# Designing a nanobody against dynein light chain

Target, dynein light chain from Alveolata: MGESSTSREFQLPAVVAKGVDMSRERAAFAVEAAKKGYIALLKNDLKYWQEAAQMLKEEFDASFGGSWHVIVGQHFGAYVTHEAKQMIYIAIGPVHFLIYRHG

Starting nanobody binder, numbered sequentially along its chain: QVQLVETGGGLVQPGGSLRLSCTASGFKFELASMNWVRQAPGKGLEWLSRILPLIGTKKYADSVKGRFTISRDNAKNTLYLQMNSLQPDDTAVYFCARRKLGAKGGLGGLDSWGQGTQVTVSS

Here is the predicted structure of the unmutated complex.
Amino acid sequence: MGESSTSREFQLPAVVAKGVDMSRERAAFAVEAAKKGYIALLKNDLKYWQEAAQMLKEEFDASFGGSWHVIVGQHFGAYVTHEAKQMIYIAIGPVHFLIYRHG
Amino acid sequence: QVQLVETGGGLVQPGGSLRLSCTASGFKFELASMNWVRQAPGKGLEWLSRILPLIGTKKYADSVKGRFTISRDNAKNTLYLQMNSLQPDDTAVYFCARRKLGAKGGLGGLDSWGQGTQVTVSS
Repeated sequence: MGESSTSREFQLPAVVAKGVDMSRERAAFAVEAAKKGYIALLKNDLKYWQEAAQMLKEEFDASFGGSWHVIVGQHFGAYVTHEAKQMIYIAIGPVHFLIYRHG
Repeated sequence: QVQLVETGGGLVQPGGSLRLSCTASGFKFELASMNWVRQAPGKGLEWLSRILPLIGTKKYADSVKGRFTISRDNAKNTLYLQMNSLQPDDTAVYFCARRKLGAKGGLGGLDSWGQGTQVTVSS
């Protein structure tokens, strides 16, 4: 066991895509970004959920263009207008990520 | 104590290549937006490239796009700049810099800088 086969030393809760209106490739990008944001929050490397939301928004704006919006939190309701095929809603344990493009 | 240390500069002939490294300490490198900036003799600062922390999305100034490649190795806390097809006007001191989370883009948002490494391209 010389390799870090325990690179998943953080036992992530199940990642659940609660709503997907997004291409498979872009959705995979979103899941990867959300996991990294969640890990940073779990480790207290980010103090505020807004910091995780900002980091994800920057990645999406840079990769896909347009105006992306990100909401990160535990218990929120949201009702948003979004462009077709440009929205995903992810849960990682108690933390939810709503990511969409509009504008 | 935030520290950024650039290495890999030197003298190279036109058309040549160099790889710069920037070793970081004193902050969570894996969460930082990292940047390369250069200053040619007698000139102002020129932003070159940045790489975002979560996915590693890259951006380049037009002057270096296609010739330079930014990358990072979070396990080694190291930022890289691969520079190909170097020309005399690439001669400059090259700096790595960190952008503060929440800061606006541009040079003003870069809050920690290395001391720089000299790159000289001469025929």

All structures and binding effects here are model predictions, so experiments might show something different.

1. The binder's Leu31, in the CDR1 loop, rests against target Ala40, Asp45 and Met55. Does Leu31Lys sacrifice binding strength? Prediction: Yes, a great deal. Lysine forms a salt bridge with target Glu51, hydrogen-bonds to the Asp45 backbone and touches Leu46, but leaves Ala40 and Met55. The polar links apparently cannot replace that nonpolar packing. The starting design remains the parent, the best so far and the basis for further changes.

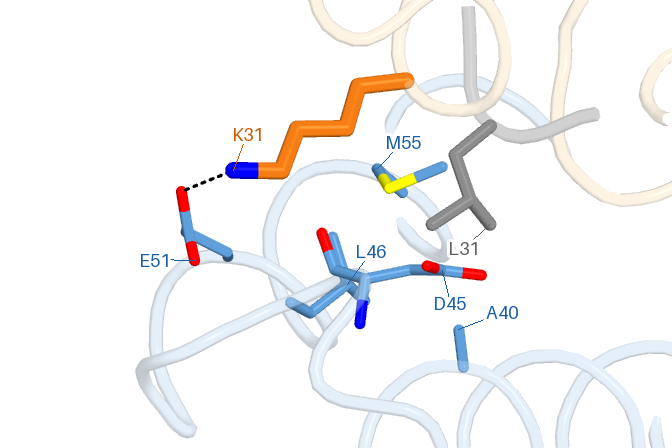
Leu31Lys, with the old side chain gray, the new one orange, and target Ala40, Asp45, Leu46, Glu51 and Met55 blue. Each close-up shows one of several predicted models, with close polar atoms joined by dashes; the text follows the consensus of the predictions, so the two can differ.

2. In CDR2, binder Leu54 lies against target Lys36, Met55, Leu56 and Glu59, while Gly102 in CDR3 grazes target Gln54. Is Leu54Val + Gly102Leu bad news for binding? Prediction: Yes, binding suffers badly, and the parent stays. Leu102 reaches target Gln50, Glu51 and Gln54, but Val54 trades target Leu56 for Ala33, and its binder neighbors lose packing. Valine may be too short, though this pair cannot assign blame.

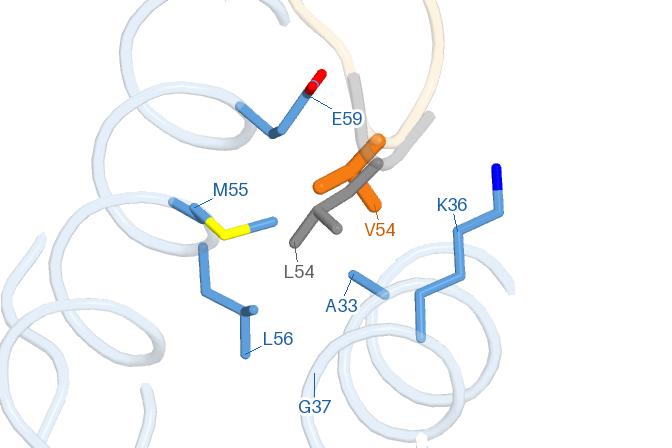
Leu54Val among target Ala33, Lys36, Met55, Leu56 and Glu59.

3. Binder Gly102 has no side chain and only skims target Gln54. Does binding get worse or better with Gly102Gln? Prediction: Most likely neither, so the parent is kept. Glutamine merely brushes target Gln50, Glu51 and Gln54, probably too loosely to contribute.

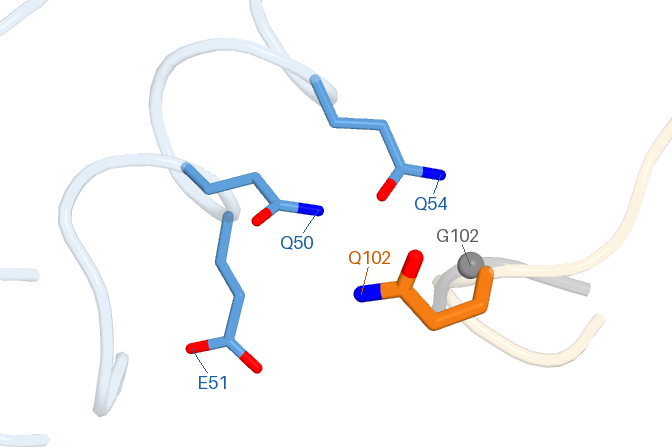
Gly102Gln beside target Gln50, Glu51 and Gln54.

4. In CDR2, binder Ile55 contacts target Phe29, Glu32, Ala33 and Glu59, while binder Thr57 touches target Ala62 and hydrogen-bonds to Glu59 and Ser63. How would binding shift with Ile55Phe + Thr57Val? Prediction: It would probably strengthen, and this design becomes the parent. Phe55 keeps isoleucine's partners and adds target Lys36, while Val57 retains only target Ala62. Fuller nonpolar coverage of the target's helices may outweigh the lost hydrogen bonds, but either change could be responsible.

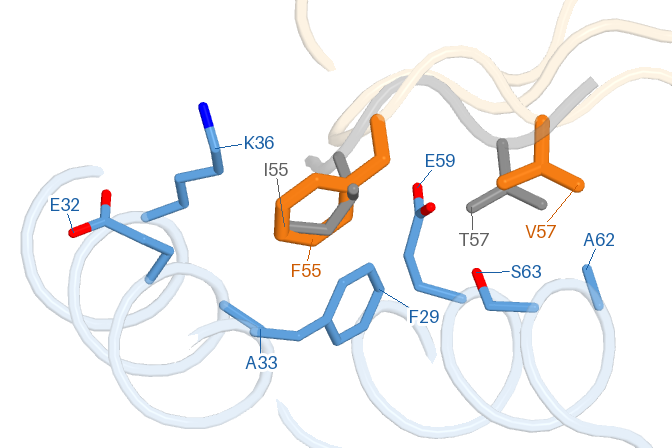
Ile55Phe + Thr57Val with target Phe29, Glu32, Ala33, Lys36, Glu59, Ala62 and Ser63.

5. Binder Leu52, in CDR2, leans on the acidic target residue Glu59. What would you expect from Leu52Arg? Prediction: Expect much weaker binding, so leucine stays. Arginine makes salt bridges with target Glu58 and Glu59 and reaches Ala62, while binder Val57 and Leu31 lose target Ala62 and Ala40, respectively. Confining a long, charged side chain and stripping away its water may cost more than the bridges return.

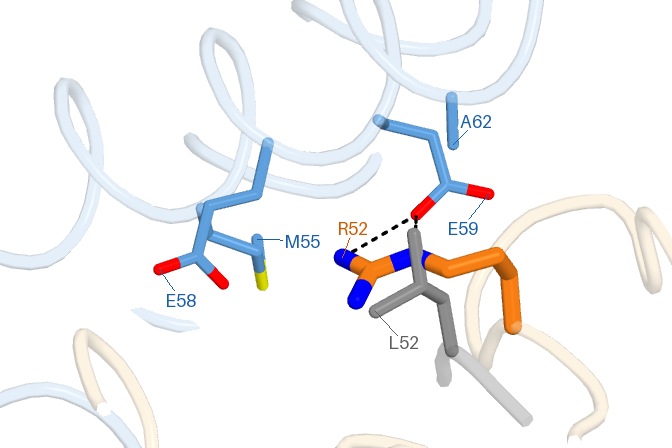
Leu52Arg near target Met55, Glu58, Glu59 and Ala62.

6. Binder Val57 sits against target Ala62. Does Val57Leu sacrifice binding strength? Prediction: Yes, strength is lost, and valine is kept. Leucine touches target Ser63 as well as Ala62, but the backbone hydrogen bond between binder Phe55 and target Glu59 disappears. The extra bulk may nudge CDR2 out of position.

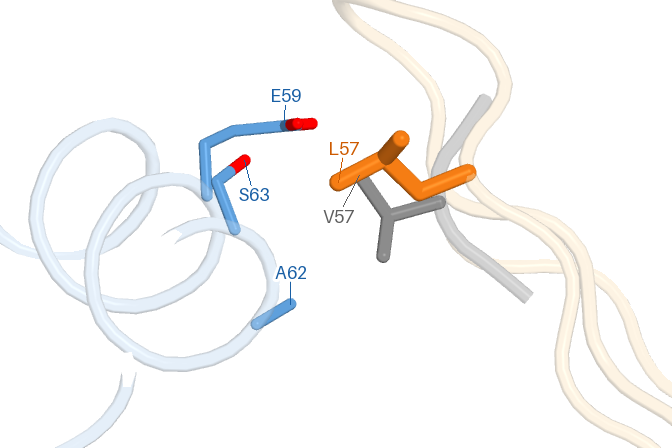
Val57Leu beside target Glu59, Ala62 and Ser63.

7. Binder Leu52 again starts out against target Glu59. Is Leu52Lys bad news for binding? Prediction: Yes, binding suffers greatly, and the change is dropped. Lysine forms a salt bridge with target Glu58 and touches Ala62, but leaves Glu59. Both positive replacements fare poorly, suggesting that this position suits a compact nonpolar side chain despite the acids nearby.

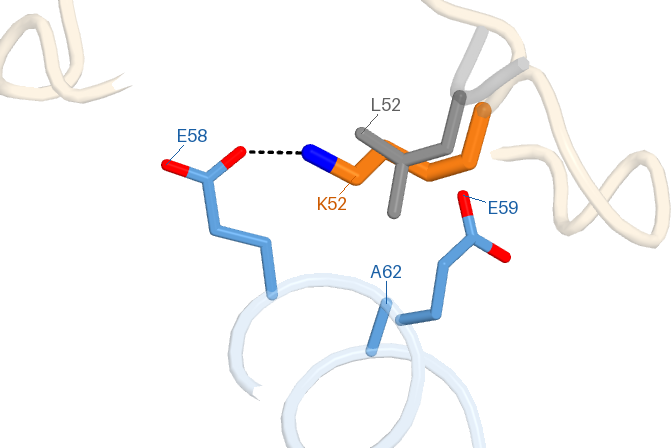
Leu52Lys near target Glu58, Glu59 and Ala62.

8. Binder Leu31 meets target Ala40, Asp45 and Met55, and binder Gly102 hardly reaches target Gln54. Does binding get worse or better with Leu31Val + Gly102Met? Prediction: Worse, most likely, so the parent stands. Val31 exchanges target Ala40 for Leu46, while Met102 settles against target Gln50, Glu51 and Gln54. Lysine at position 31 also lost Ala40, so that contact may matter, but neither change is tested alone.

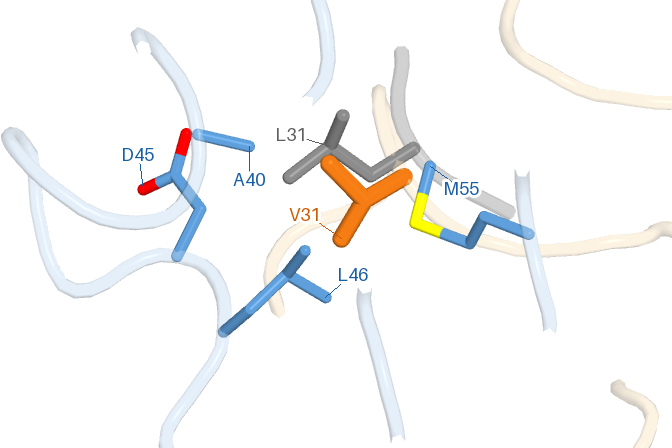
Leu31Val among target Ala40, Asp45, Leu46 and Met55.

9. Binder Phe55 covers target Phe29, Glu32, Ala33, Lys36 and Glu59, and Leu101 in CDR3 rests on target Glu51. How would binding shift with Phe55Val + Leu101His? Prediction: It would likely weaken sharply, and neither change is kept. Val55 stops packing against target Lys36 and Glu59, and His101 only grazes target Glu51 and Gln54. Thinner packing at either site could explain the drop.

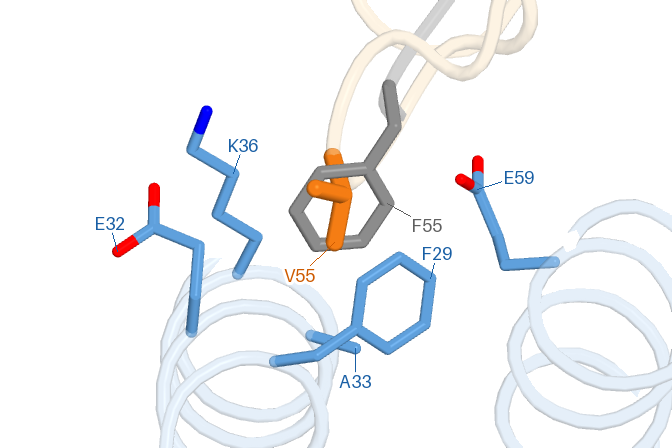
Phe55Val with target Phe29, Glu32, Ala33, Lys36 and Glu59.

10. Binder Gly102 still makes only glancing contact with target Gln54. What would you expect from Gly102Leu alone? Prediction: Expect stronger binding, probably, making this the new parent. Leucine lies against target Gln50 and Glu51 and gains a backbone hydrogen bond with Gln54. It seems to settle on the carbon portions of these polar residues more firmly than glutamine does. This also points to Leu54Val as the liability in design 2, although the parent there was different.

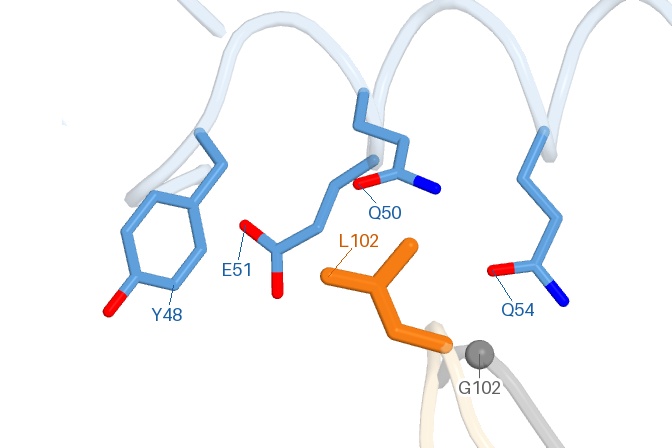
Gly102Leu beside target Tyr48, Gln50, Glu51 and Gln54.

11. Binder Lys28, in CDR1, touches target Asp45. Does Lys28Asn sacrifice binding strength? Prediction: No, strength is roughly preserved, and without a gain the parent stays. Asparagine hydrogen-bonds to the same aspartate, so one modest contact probably substitutes for another.

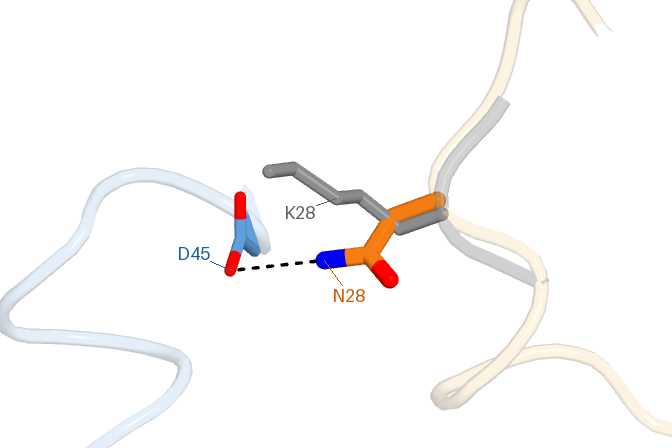
Lys28Asn next to target Asp45.

12. The ring of binder Phe55 spans target Phe29, Glu32, Ala33, Lys36 and Glu59. Is Phe55Ile, a return to the starting residue, bad news for binding? Prediction: Yes, binding suffers, so phenylalanine remains. Isoleucine keeps the other partners but misses target Lys36. This isolates one change from design 4 and suggests that the ring's broader reach is useful in itself.

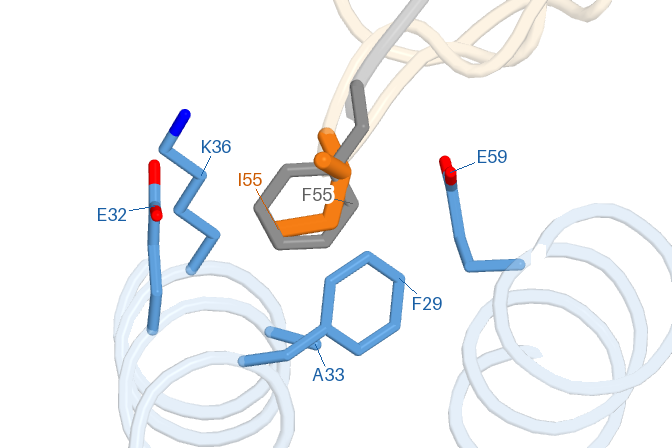
Phe55Ile with target Phe29, Glu32, Ala33, Lys36 and Glu59.

13. Binder Leu54 nestles among target Lys36, Met55 and Glu59. Does binding get worse or better with Leu54Lys? Prediction: Far worse, most likely, and the parent is retained. The model cannot place this design reliably, so there are no new contacts to interpret. One possibility is that a positive charge is poorly tolerated in a partly nonpolar site beside target Lys36.

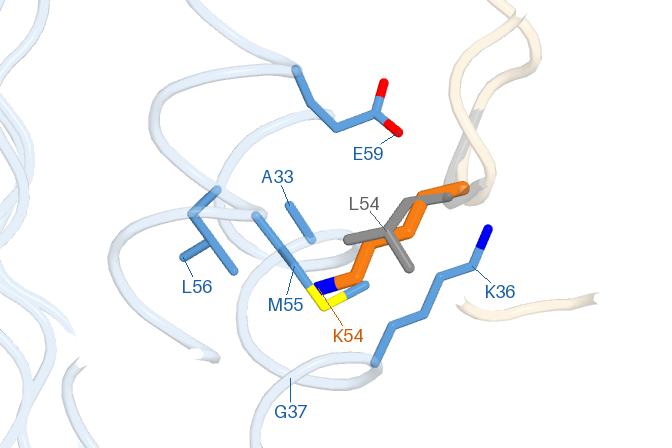
Leu54Lys with target Ala33, Lys36, Met55, Leu56 and Glu59.

14. In CDR3, binder Arg99 forms a salt bridge with target Glu58, and binder Leu102 contacts target Gln50, Glu51 and Gln54. How would binding shift with Arg99Pro + Leu102Gly? Prediction: It would likely weaken greatly, so both changes are discarded. The salt bridge vanishes, and Gly102 keeps only the backbone hydrogen bond with target Gln54. Binder Leu101 also loses target Met55, and binder Phe55 loses target Glu59. Besides removing contacts, rigid proline and flexible glycine may reshape the loop.

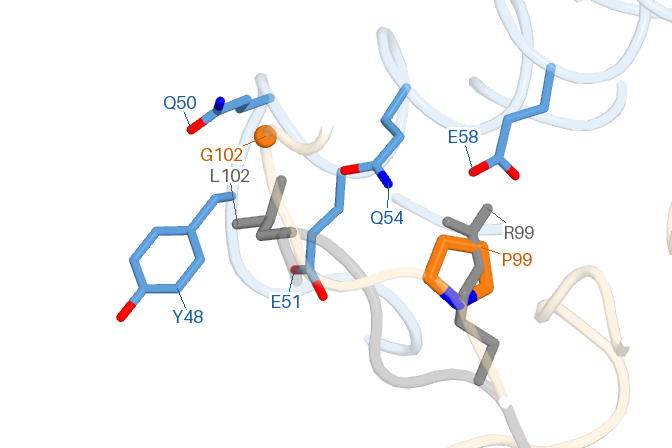
Arg99Pro + Leu102Gly near target Gln50, Glu51, Gln54 and Glu58.

15. Binder Phe55 covers the target patch around Phe29, Lys36 and Glu59, while binder Leu102 rests on target Gln50 and Glu51. What would you expect from Phe55Leu + Leu102Tyr? Prediction: Expect much weaker binding, leaving the parent in place. Leu55 no longer packs against target Glu59, and binder Leu101 loses target Met55, but Tyr102 keeps leucine's partners. These modest differences do not fully explain so large a drop.

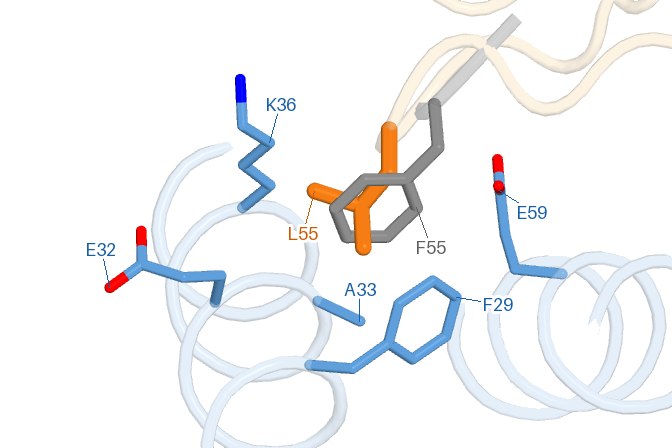
Phe55Leu with target Phe29, Glu32, Ala33, Lys36 and Glu59.

16. Binder Lys28 meets target Asp45, and binder Phe55 reaches across target Phe29, Ala33 and Lys36. Does Lys28Trp + Phe55Met sacrifice binding strength? Prediction: Yes, heavily, and neither change carries forward. Trp28 touches target Met1 as well as Asp45, while the binder's new methionine misses target Lys36. Losing the ring at position 55 plausibly contributes, though the bulky tryptophan may carry its own cost.

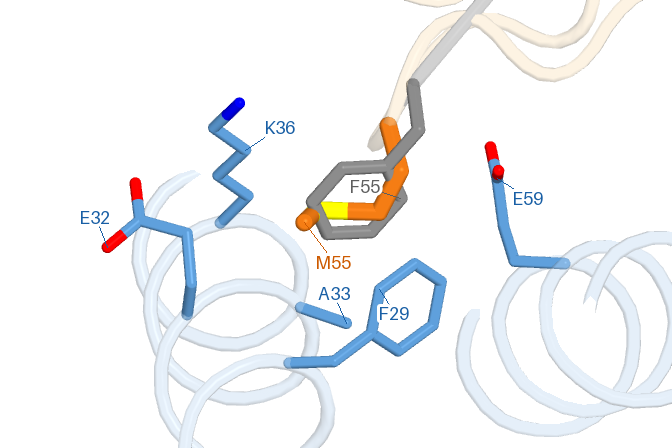
Phe55Met with target Phe29, Glu32, Ala33, Lys36 and Glu59.

17. Binder Phe55 counts target Lys36 among its partners, and binder Arg99 pairs with target Glu58. Is Phe55Ile + Arg99Pro bad news for binding? Prediction: Yes, binding suffers severely, and the parent holds. Ile55 loses target Lys36, and Pro99 makes no lasting target contact. The drop exceeds that from Phe55Ile alone, suggesting that proline adds harm through the missing salt bridge or an altered loop shape.

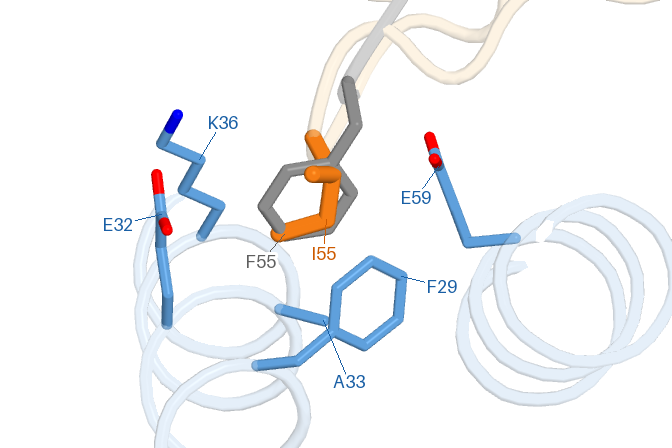
Phe55Ile beside target Phe29, Glu32, Ala33, Lys36 and Glu59.

18. Binder Leu54 contacts target Lys36, Met55 and Glu59. Does binding get worse or better with Leu54Tyr? Prediction: Most likely neither, so leucine stays. Tyrosine keeps those partners and the backbone hydrogen bond with target Glu59, and adds target Leu56. The site appears to have room for a large uncharged ring without rewarding it.

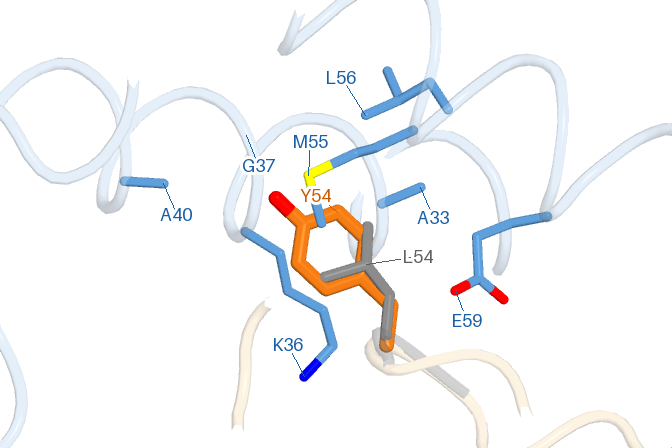
Leu54Tyr among target Lys36, Met55, Leu56 and Glu59.

19. Binder Leu52 now lies along target Glu58 and Glu59, and binder Val57 touches target Ala62. How would binding shift with Leu52Ile + Val57Thr? Prediction: It would likely weaken a great deal, and the parent is kept. Ile52 retains both glutamates, while Thr57 trades target Ala62 for a hydrogen bond to Glu59. Binder Leu54 loses its backbone hydrogen bond with that glutamate, and binder Leu31 and Leu101 lose packing. Altered branching or added polarity may shift how the binder sits.

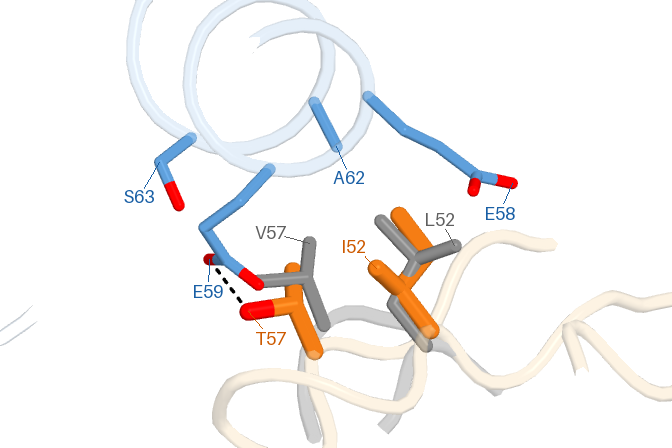
Leu52Ile + Val57Thr near target Glu58, Glu59, Ala62 and Ser63.

The best overall is design 10, which carries Ile55Phe + Thr57Val + Gly102Leu. It is predicted to bind far better than the starting nanobody, with a confidently modelled interface.

Final sequence: QVQLVETGGGLVQPGGSLRLSCTASGFKFELASMNWVRQAPGKGLEWLSRILPLFGVKKYADSVKGRFTISRDNAKNTLYLQMNSLQPDDTAVYFCARRKLLAKGGLGGLDSWGQGTQVTVSS

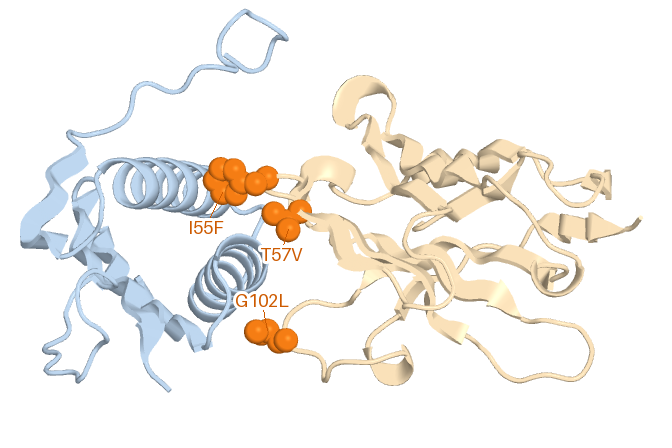
The final complex, with the target pale blue, the binder pale orange, and the side chains from Ile55Phe + Thr57Val + Gly102Leu as orange spheres.

The predictions favor nonpolar packing on this target's helices, even where its residues are charged. The binder's CDR2 carries much of the interface: leucine at 52 along target Glu58 and Glu59, leucine or tyrosine at 54 against target Lys36 and Met55, phenylalanine at 55 reaching from target Phe29 to Lys36, and compact valine at 57 on target Ala62.

Around that core, they favor binder Leu31 on target Ala40 and Met55, binder Leu101 and Leu102 around target Glu51, and binder Arg99 paired with target Glu58. Binder position 28 accepts lysine or asparagine. The predictions discourage positive charges at binder positions 31, 52 and 54, even where salt bridges form, along with leucine at 57, proline at 99 and loss of the ring at 55.